Designing a minibinder against a putative gamma-glutamylcyclotransferase

A methionine on one of the target's strands offers a flexible, greasy side chain at a site that also includes a helix with charged residues. The target is a putative gamma-glutamylcyclotransferase from leotiomyceta, and the binder has 70 residues.

Target sequence: MDSHELSSPSASTELRSPADKMSGQNTCFFYGTLMAPEVFYSVLYGVRIPPKAIRDLHTFTPAILNDHCRHRIRYRDYPAVVPETGYTVRGVYATGLTDDHILKLDRFEGSEYMRVATKVDLMHKVEGREVVREIKDTTVYIFLRHKELDRRSWDFDDFRINKMPMWTRGGLGFGDESRNNSFRND

Starting binder: MDELKIKIRKSKKGNAAIVSLVGRSGDFVFTLNFFFDDPEDLTEEKLEYIFDRFEEAKELFEEILEAKAQ

Computed backbone of the complex, before any changes:
């Protein structure tokens, strides 16, 4: 039996206060399926609609990622974003993410994406118009397999209306394309 | 690129293994992860596949850095 513990987190890591464990200091820019609240909460908490106290840990602000383009991926319901000078991607800037949340997001996104530090323009509504208020450092999931991209753009409204129920129904055992084991079967 | 590391992490009480590439240039960081629920799934063939993906990730990150420098 060889030791499997050498790569484990340090046992000498000091525990933080309970508030540190509940609140997160990480952020991420989401441009695809995670913009749907039920997908976001299912990935992080295993439920589509967690208690309000949990929902209140996060904020979501409309944002723009510059010099990137969002594409369909051949044979997939979810999108890809890749660098592309002159293009923009509209999405959401999400806050309140703990290190554990980031690990769950990394697992959900898998090895097709890498998580990359970036900047986004936060949007606010002023008199019914969206205006850029500030620039934030954050992270984004960048798709690695450029040869699998489709030239057609990815449609979030189509996903939310026609595809998302299959992504969030894993607790009933229907459909296997969204079976990320984040549902309550027990 | 200031730093490029391969990390392997395992839980003492779990079977999961995470093989990661983490790269940094100044304040810009990227992370690519491969998750294995069973360490026996980490075969030589999968390691070769993972390293090819790591090279692709490094190249893409360098393209991103070059675009930001312009």
């Amino acid at each position: 039996m060889d030791s499997h513990e050498l790569s484990s987190p340090s046992a000498s890591t000091e525990l933080r206060s309970p508030a540190d464990k509940m609140s997160g200091q990480n952020t991420c820019f989401f441009y695809g399926t995670l913009m749907a609240p039920e997908v976001f909460y299912s990935v992080l908490y295993g439920v589509r609609i967690p208690p309000k106290a949990i929902r209140d840990l996060h904020t979501f602000t409309p944002a723009i990622l510059n010099d990137h383009c969002r594409h369909r991926i051949r044979y997939r319901d979810y999108p890809a974003v890749v660098p592309e000078t002159g293009y923009t991607v509209r999405g959401v800037y999400a806050t309140g993410l703990t290190d554990d949340h980031i690990l769950k997001l990394d697992r959900f996104e898998g090895s097709e994406y890498m998580r990359v530090a970036t900047k986004v323009d936060l949007m606010h509504k002023v008199e019914g118009r969206e205006v850029v208020r500030e620039i934030k450092d954050t992270t984004v999931y960048i798709f690695l397999r450029h040869k699998e991209l489709d030239r057609r753009s990815w449609d979030f409204d189509d996903f939310r209306i026609n595809k998302m129920p299959m992504w969030t129904r894993g607790g009933l055992g229907f459909g296997d394309e969204s079976r990320n084991n984040s549902f309550r079967n027990d | 690129m200031d730093e490029l590391k391969i990390k392997i992490r395992k839980s003492k009480k779990g079977n999961a293994a995470i093989v990661s590439l983490v790269g940094r240039s100044g304040d810009f960081v990227f992370t690519l992860n491969f998750f294995f629920d069973d360490p026996e799934d980490l075969t030589e063939e999968k390691l070769e596949y993972i390293f090819d993906r790591f090279e692709e990730a490094k190249e893409l990150f360098e393209e991103i850095l070059e675009a930001k420098a312009q």

All structures and binding outcomes here are computed predictions, and none is measured in an assay.

Initially, the binder's third strand pairs with the target's backbone at Arg115 and Ala117, while the binder's helix lies against target Pro83, Met114 and their neighbors. Each design adds one mutation to the template, meaning the best design so far. All mutations are in the binder.

1. In what direction, if any, would R9Q move predicted binding? In neither; it stays about level. Arg9, on the binder's first strand, only grazes target Leu103, and Gln9 has no lasting contact. The positive charge appears dispensable, and the template stays.

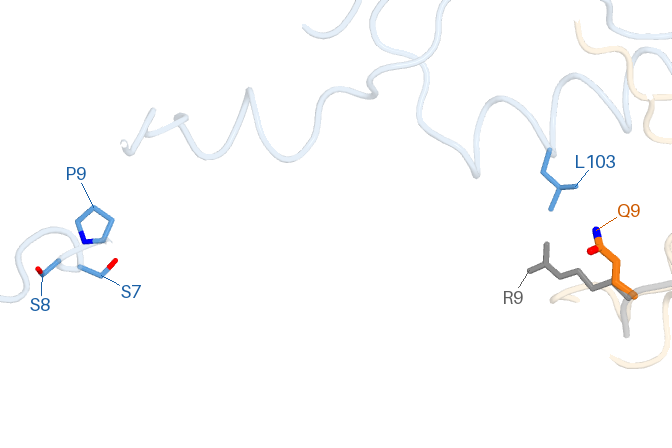
R9Q near target Pro9 and Leu103, with the old side chain gray, the new one orange and target residues blue. Dashes in these pictures mark polar contacts in a single prediction; the text counts only contacts that most of the models share.

2. Where does F35E belong: stronger binder, weaker binder or no change? It is predicted to be a much weaker binder. Phe35, on the third strand, rests against target Leu103, Asp106 and Arg107, whereas the glutamate variant cannot be placed reliably. Losing the ring probably removes valuable nonpolar packing, and Asp106 may also repel the new charge.

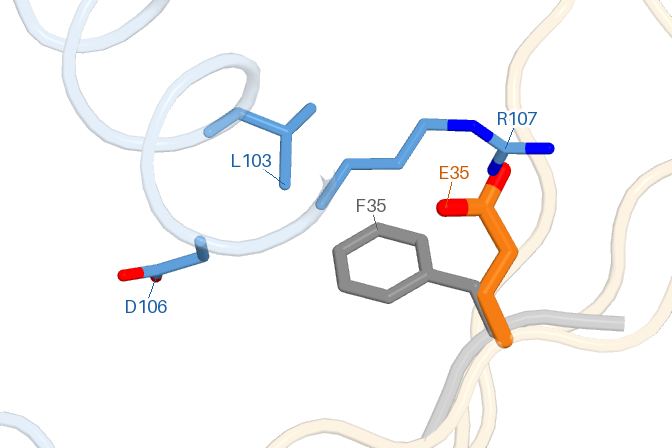
F35E with target Leu103, Asp106 and Arg107.

3. Does K12N gain or lose affinity compared with the template? Neither; computed affinity is roughly conserved. At this binder loop position, neither lysine nor asparagine holds a target contact. Binder Leu60 loses its contact with target Ile142, at no evident cost. The template is unchanged.

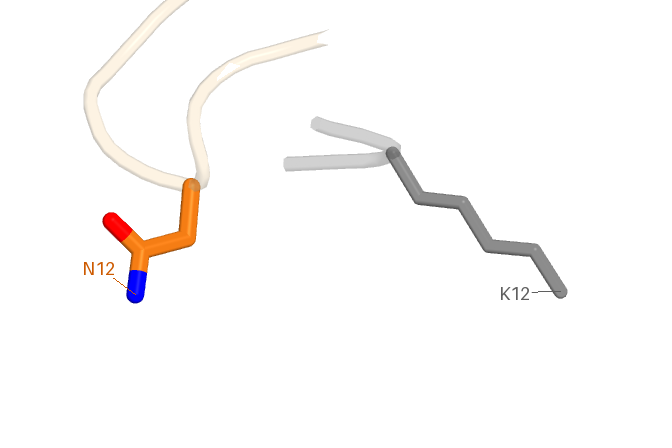
K12N, with no target residue close enough to be drawn.

4. Could N33Y weaken the interaction? Yes, the prediction is that it weakens it greatly. Asn33, on the third strand, hydrogen-bonds to target Asp106, and with tyrosine the model finds no dependable arrangement. A short amide seems to suit this spot, where a long ring would probably misplace the hydrogen-bonding group and crowd the target's helix.

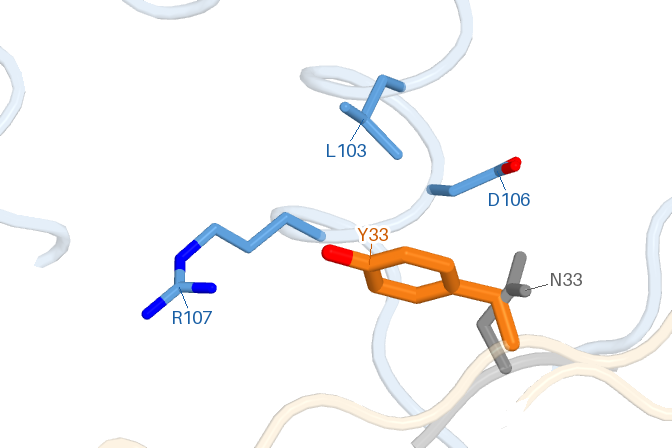
N33Y with target Leu103, Asp106 and Arg107.

5. Which way, if either, would I64V move modelled binding? Downward. Ile64, on the binder's helix, lies against target Pro83. Valine keeps that contact, and binder Glu63 now reaches the proline too, so the contacts alone do not explain the decline. Valine, one carbon smaller, may fill the space less snugly.

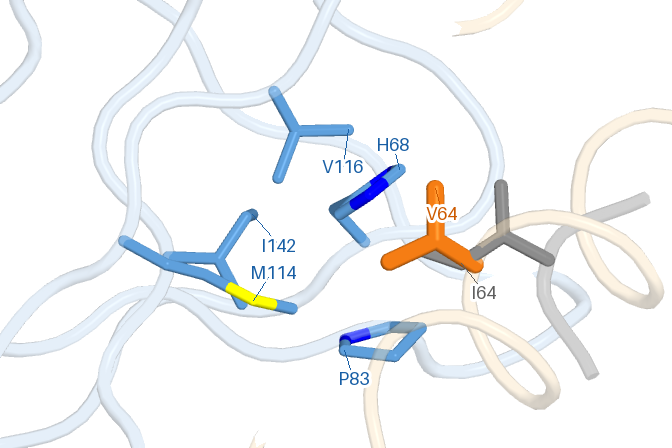
I64V with target Pro83, Val116 and Ile142.

6. Does R9K sort as stronger, weaker or no change? Essentially no change is predicted. Lysine keeps the charge on the first strand but gives up arginine's faint touch on target Leu103. As with glutamine, that touch seems to be worth little, and the template keeps Arg9.

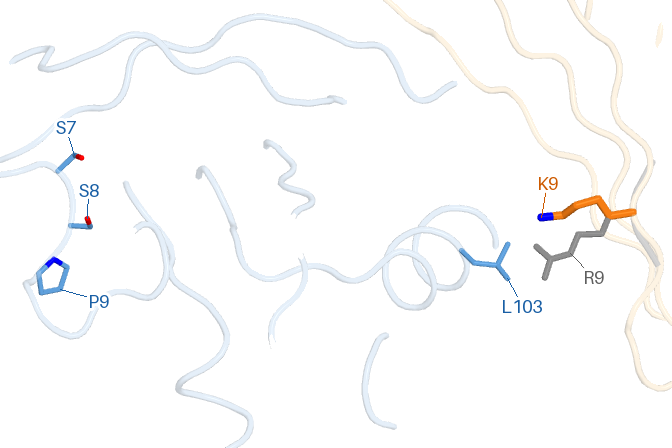
R9K near target Pro9 and Leu103.

7. Is affinity gained or lost with L60F? It is lost, by a large predicted margin. From the binder's helix, Leu60 nestles among target Pro83, Met114, Ile142, Leu144 and His146. Phenylalanine is also hydrophobic, yet leaves the binding mode uncertain. This hollow probably fits a branched aliphatic side chain better than a larger, flat ring.

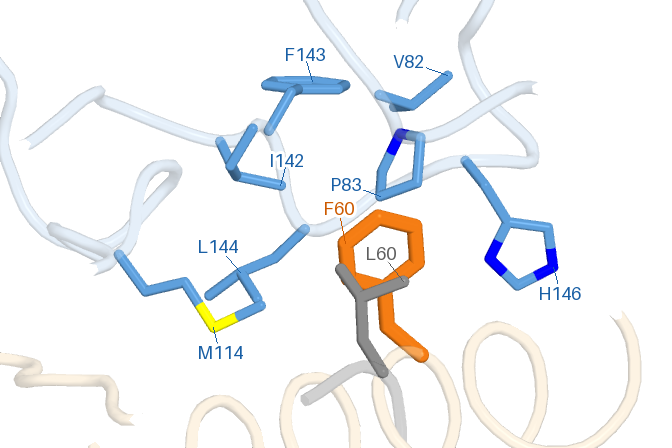
L60F with target Pro83, Met114, Ile142, Leu144 and His146.

8. Could I8L loosen the hold on the target? Yes, it is expected to loosen it severely. Ile8, on the first strand, has no persistent target contact, but the leucine variant has no trustworthy docked position. Contacts offer no explanation. Isoleucine favors strands more than leucine does, so the mutation may disturb the binder's own fold.

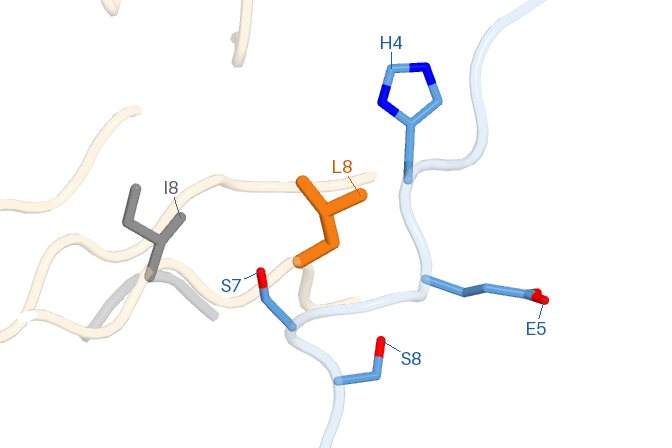
I8L near target His4, Glu5, Ser7 and Ser8.

9. In what direction, if any, would S11I shift predicted binding? It stays about where it is. Ser11, in a binder loop, makes no regular contact, and isoleucine merely brushes target Arg107. Such a glancing touch probably buries too little surface to matter. The template retains serine.

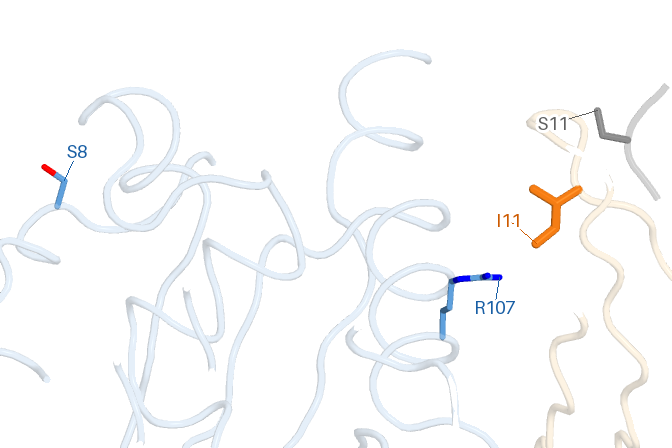
S11I near target Ser8 and Arg107.

10. Which bin takes A57E: stronger, weaker or no change? Weaker, and far weaker in the model. Ala57, on the binder's helix, lightly touches target Met114 and Leu144. With glutamate, no convincing complex emerges. The longer side chain probably lacks room, and its charge would be poorly accommodated beside these nonpolar residues.

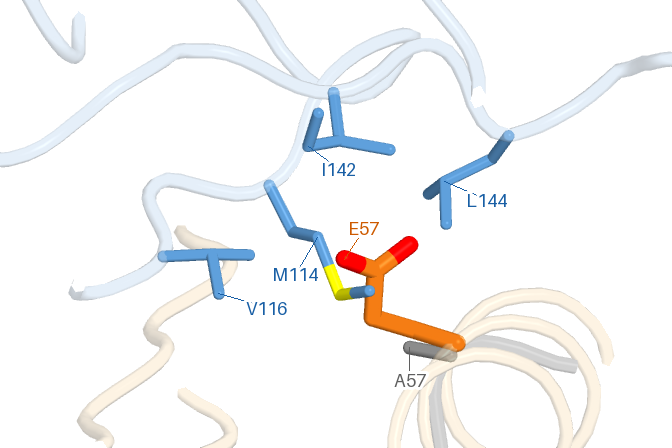
A57E with target Met114, Ile142 and Leu144.

11. Does F35A gain or lose affinity relative to the template? It loses a great deal of predicted affinity. Alanine removes the third-strand ring that covers target Leu103, Asp106 and Arg107, and the binder's placement becomes unreliable. Since alanine adds no charge, the missing ring is the simplest explanation for both this result and F35E.

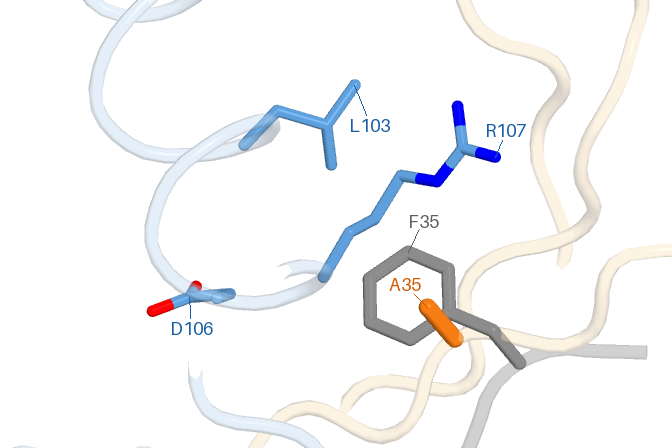
F35A with target Leu103, Asp106 and Arg107.

12. Might A57Y weaken the interaction? Yes, it is computed to weaken it sharply. The light contact of the helical alanine with target Met114 and Leu144 gives way to an uncertain pose. Tyrosine and glutamate differ chemically but both exceed alanine in size, which suggests a tight space.

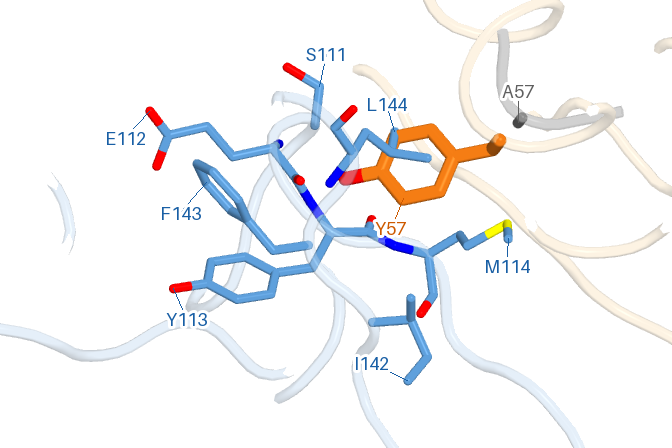
A57Y with target Tyr113, Met114 and Leu144.

13. Where, if anywhere, would R9Y move modelled binding? Steeply downward. Arginine only skims target Leu103, yet tyrosine leaves the model unable to dock the binder with confidence. Losing so faint a contact cannot explain this, because glutamine and lysine lose it too. This first-strand position may accept flexible polar chains but not a rigid ring.

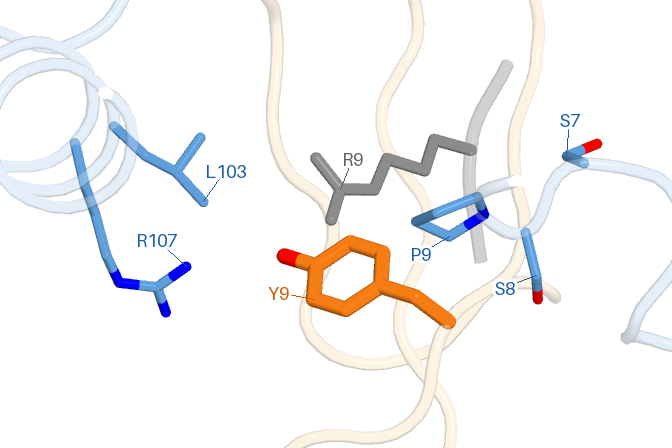
R9Y near target Pro9, Leu103 and Arg107.

14. Is A67M a stronger binder, a weaker one or no change? It is predicted to be stronger. Ala67, near the end of the binder's helix, has no sustained target contact. Methionine reaches the target's Asp67, Pro83, Glu84 and Thr85, and the pose shifts. Its long, flexible chain plausibly extends the packing around the proline, though the shift may contribute. This design becomes the template.

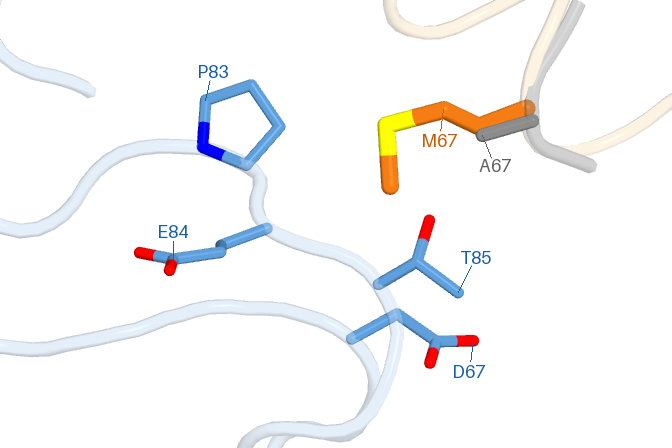
Binder A67M with target Asp67, Pro83, Glu84 and Thr85.

15. Does V29S gain or lose affinity against the template carrying Met67? It gains predicted affinity. Valine and serine make the same backbone hydrogen bond from the third strand to target Ala117, so that bond does not explain the gain. Binder Ile64 now also meets target Val116, suggesting that the smaller, polar residue lets the binder settle a little differently. Ser29 joins the template.

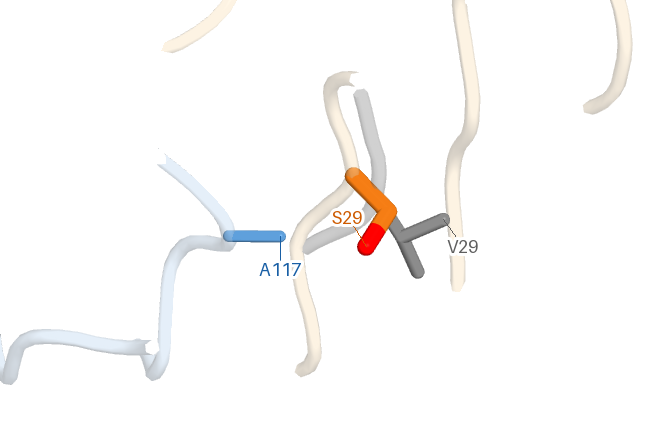
V29S with target Ala117.

16. Could L32Y weaken the interaction? Unlikely; the model expects it to strengthen it. Leu32, on the third strand, sits against target Ser111, Met114 and Leu144. Tyrosine keeps these contacts, adds target Tyr113 and hydrogen-bonds to the backbone of Ser111. A nonpolar ring with a polar tip appears well matched to a greasy patch bordered by accessible backbone. Tyr32 is carried forward.

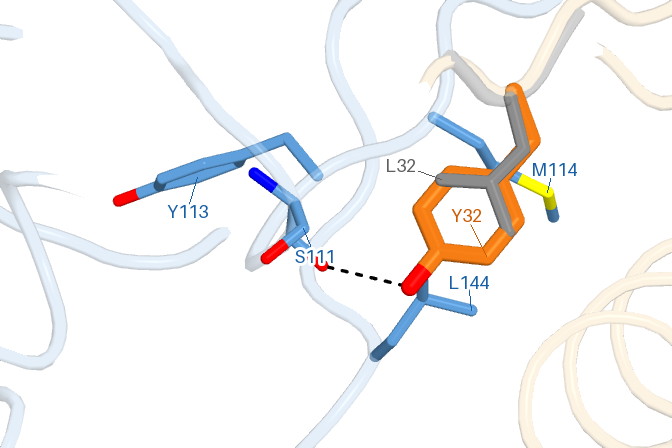
L32Y with target Ser111, Tyr113, Met114 and Leu144.

17. In what direction, if any, would K10A move computed binding? In neither, to any clear degree. Neither lysine nor alanine at this first-strand position keeps in touch with the target, which may be why trimming the side chain matters little. The template keeps Lys10.

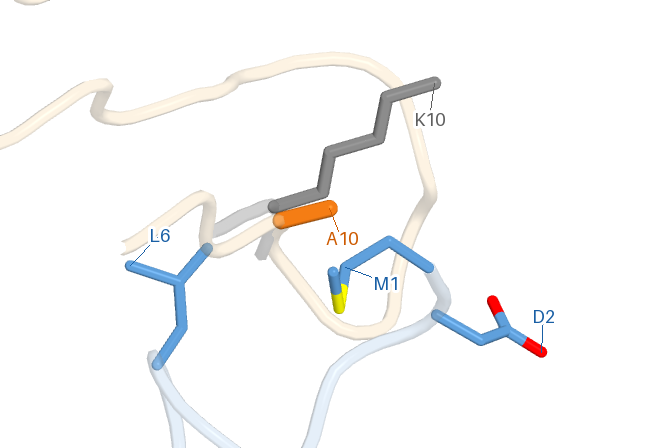
K10A near target Met1, Asp2 and Leu6.

The best design overall combines A67M, V29S and L32Y. It is predicted to bind far better than the starting binder, with a confidently modelled interface.

Final binder: MDELKIKIRKSKKGNAAIVSLVGRSGDFSFTYNFFFDDPEDLTEEKLEYIFDRFEEAKELFEEILEMKAQ

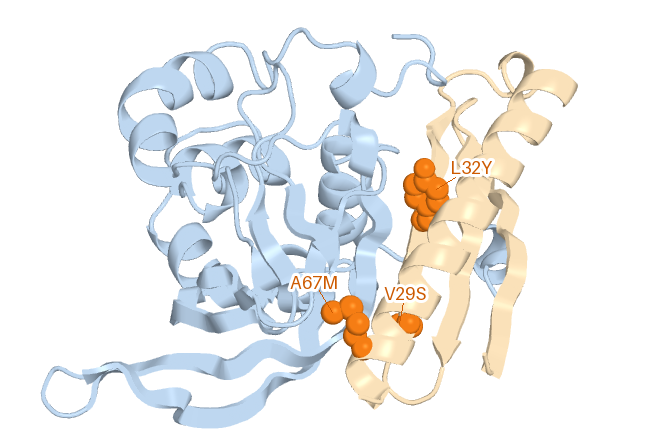
The whole final complex, with the target pale blue, the binder pale orange and side chains that differ from the start as orange spheres.

The predictions favor a binder strand that pairs with the target's backbone, with binder Ser29 bonding to Ala117 and binder Thr31 to Arg115. Along that strand, they favor tyrosine at 32 for both packing and a hydrogen bond to target Ser111, compact asparagine at 33 for target Asp106, and a phenylalanine ring at 35 against the target's helix. Binder Phe28, Phe30, Phe34 and Phe61 add packing, and binder Asp37 forms a salt bridge with target Arg107, though these positions are untested.

On the binder's helix, the predictions favor closely fitted nonpolar side chains for the surface around target Met114 and Pro83: small alanine at 57, leucine at 60, isoleucine at 64 and long methionine at 67. They disfavor enlarging binder positions 57 or 60, shortening 64, removing the ring at 35, placing tyrosine at 9 or 33, and exchanging Ile8 for leucine. Binder positions 10 to 12 tolerate the mutations tried but show no predicted benefit.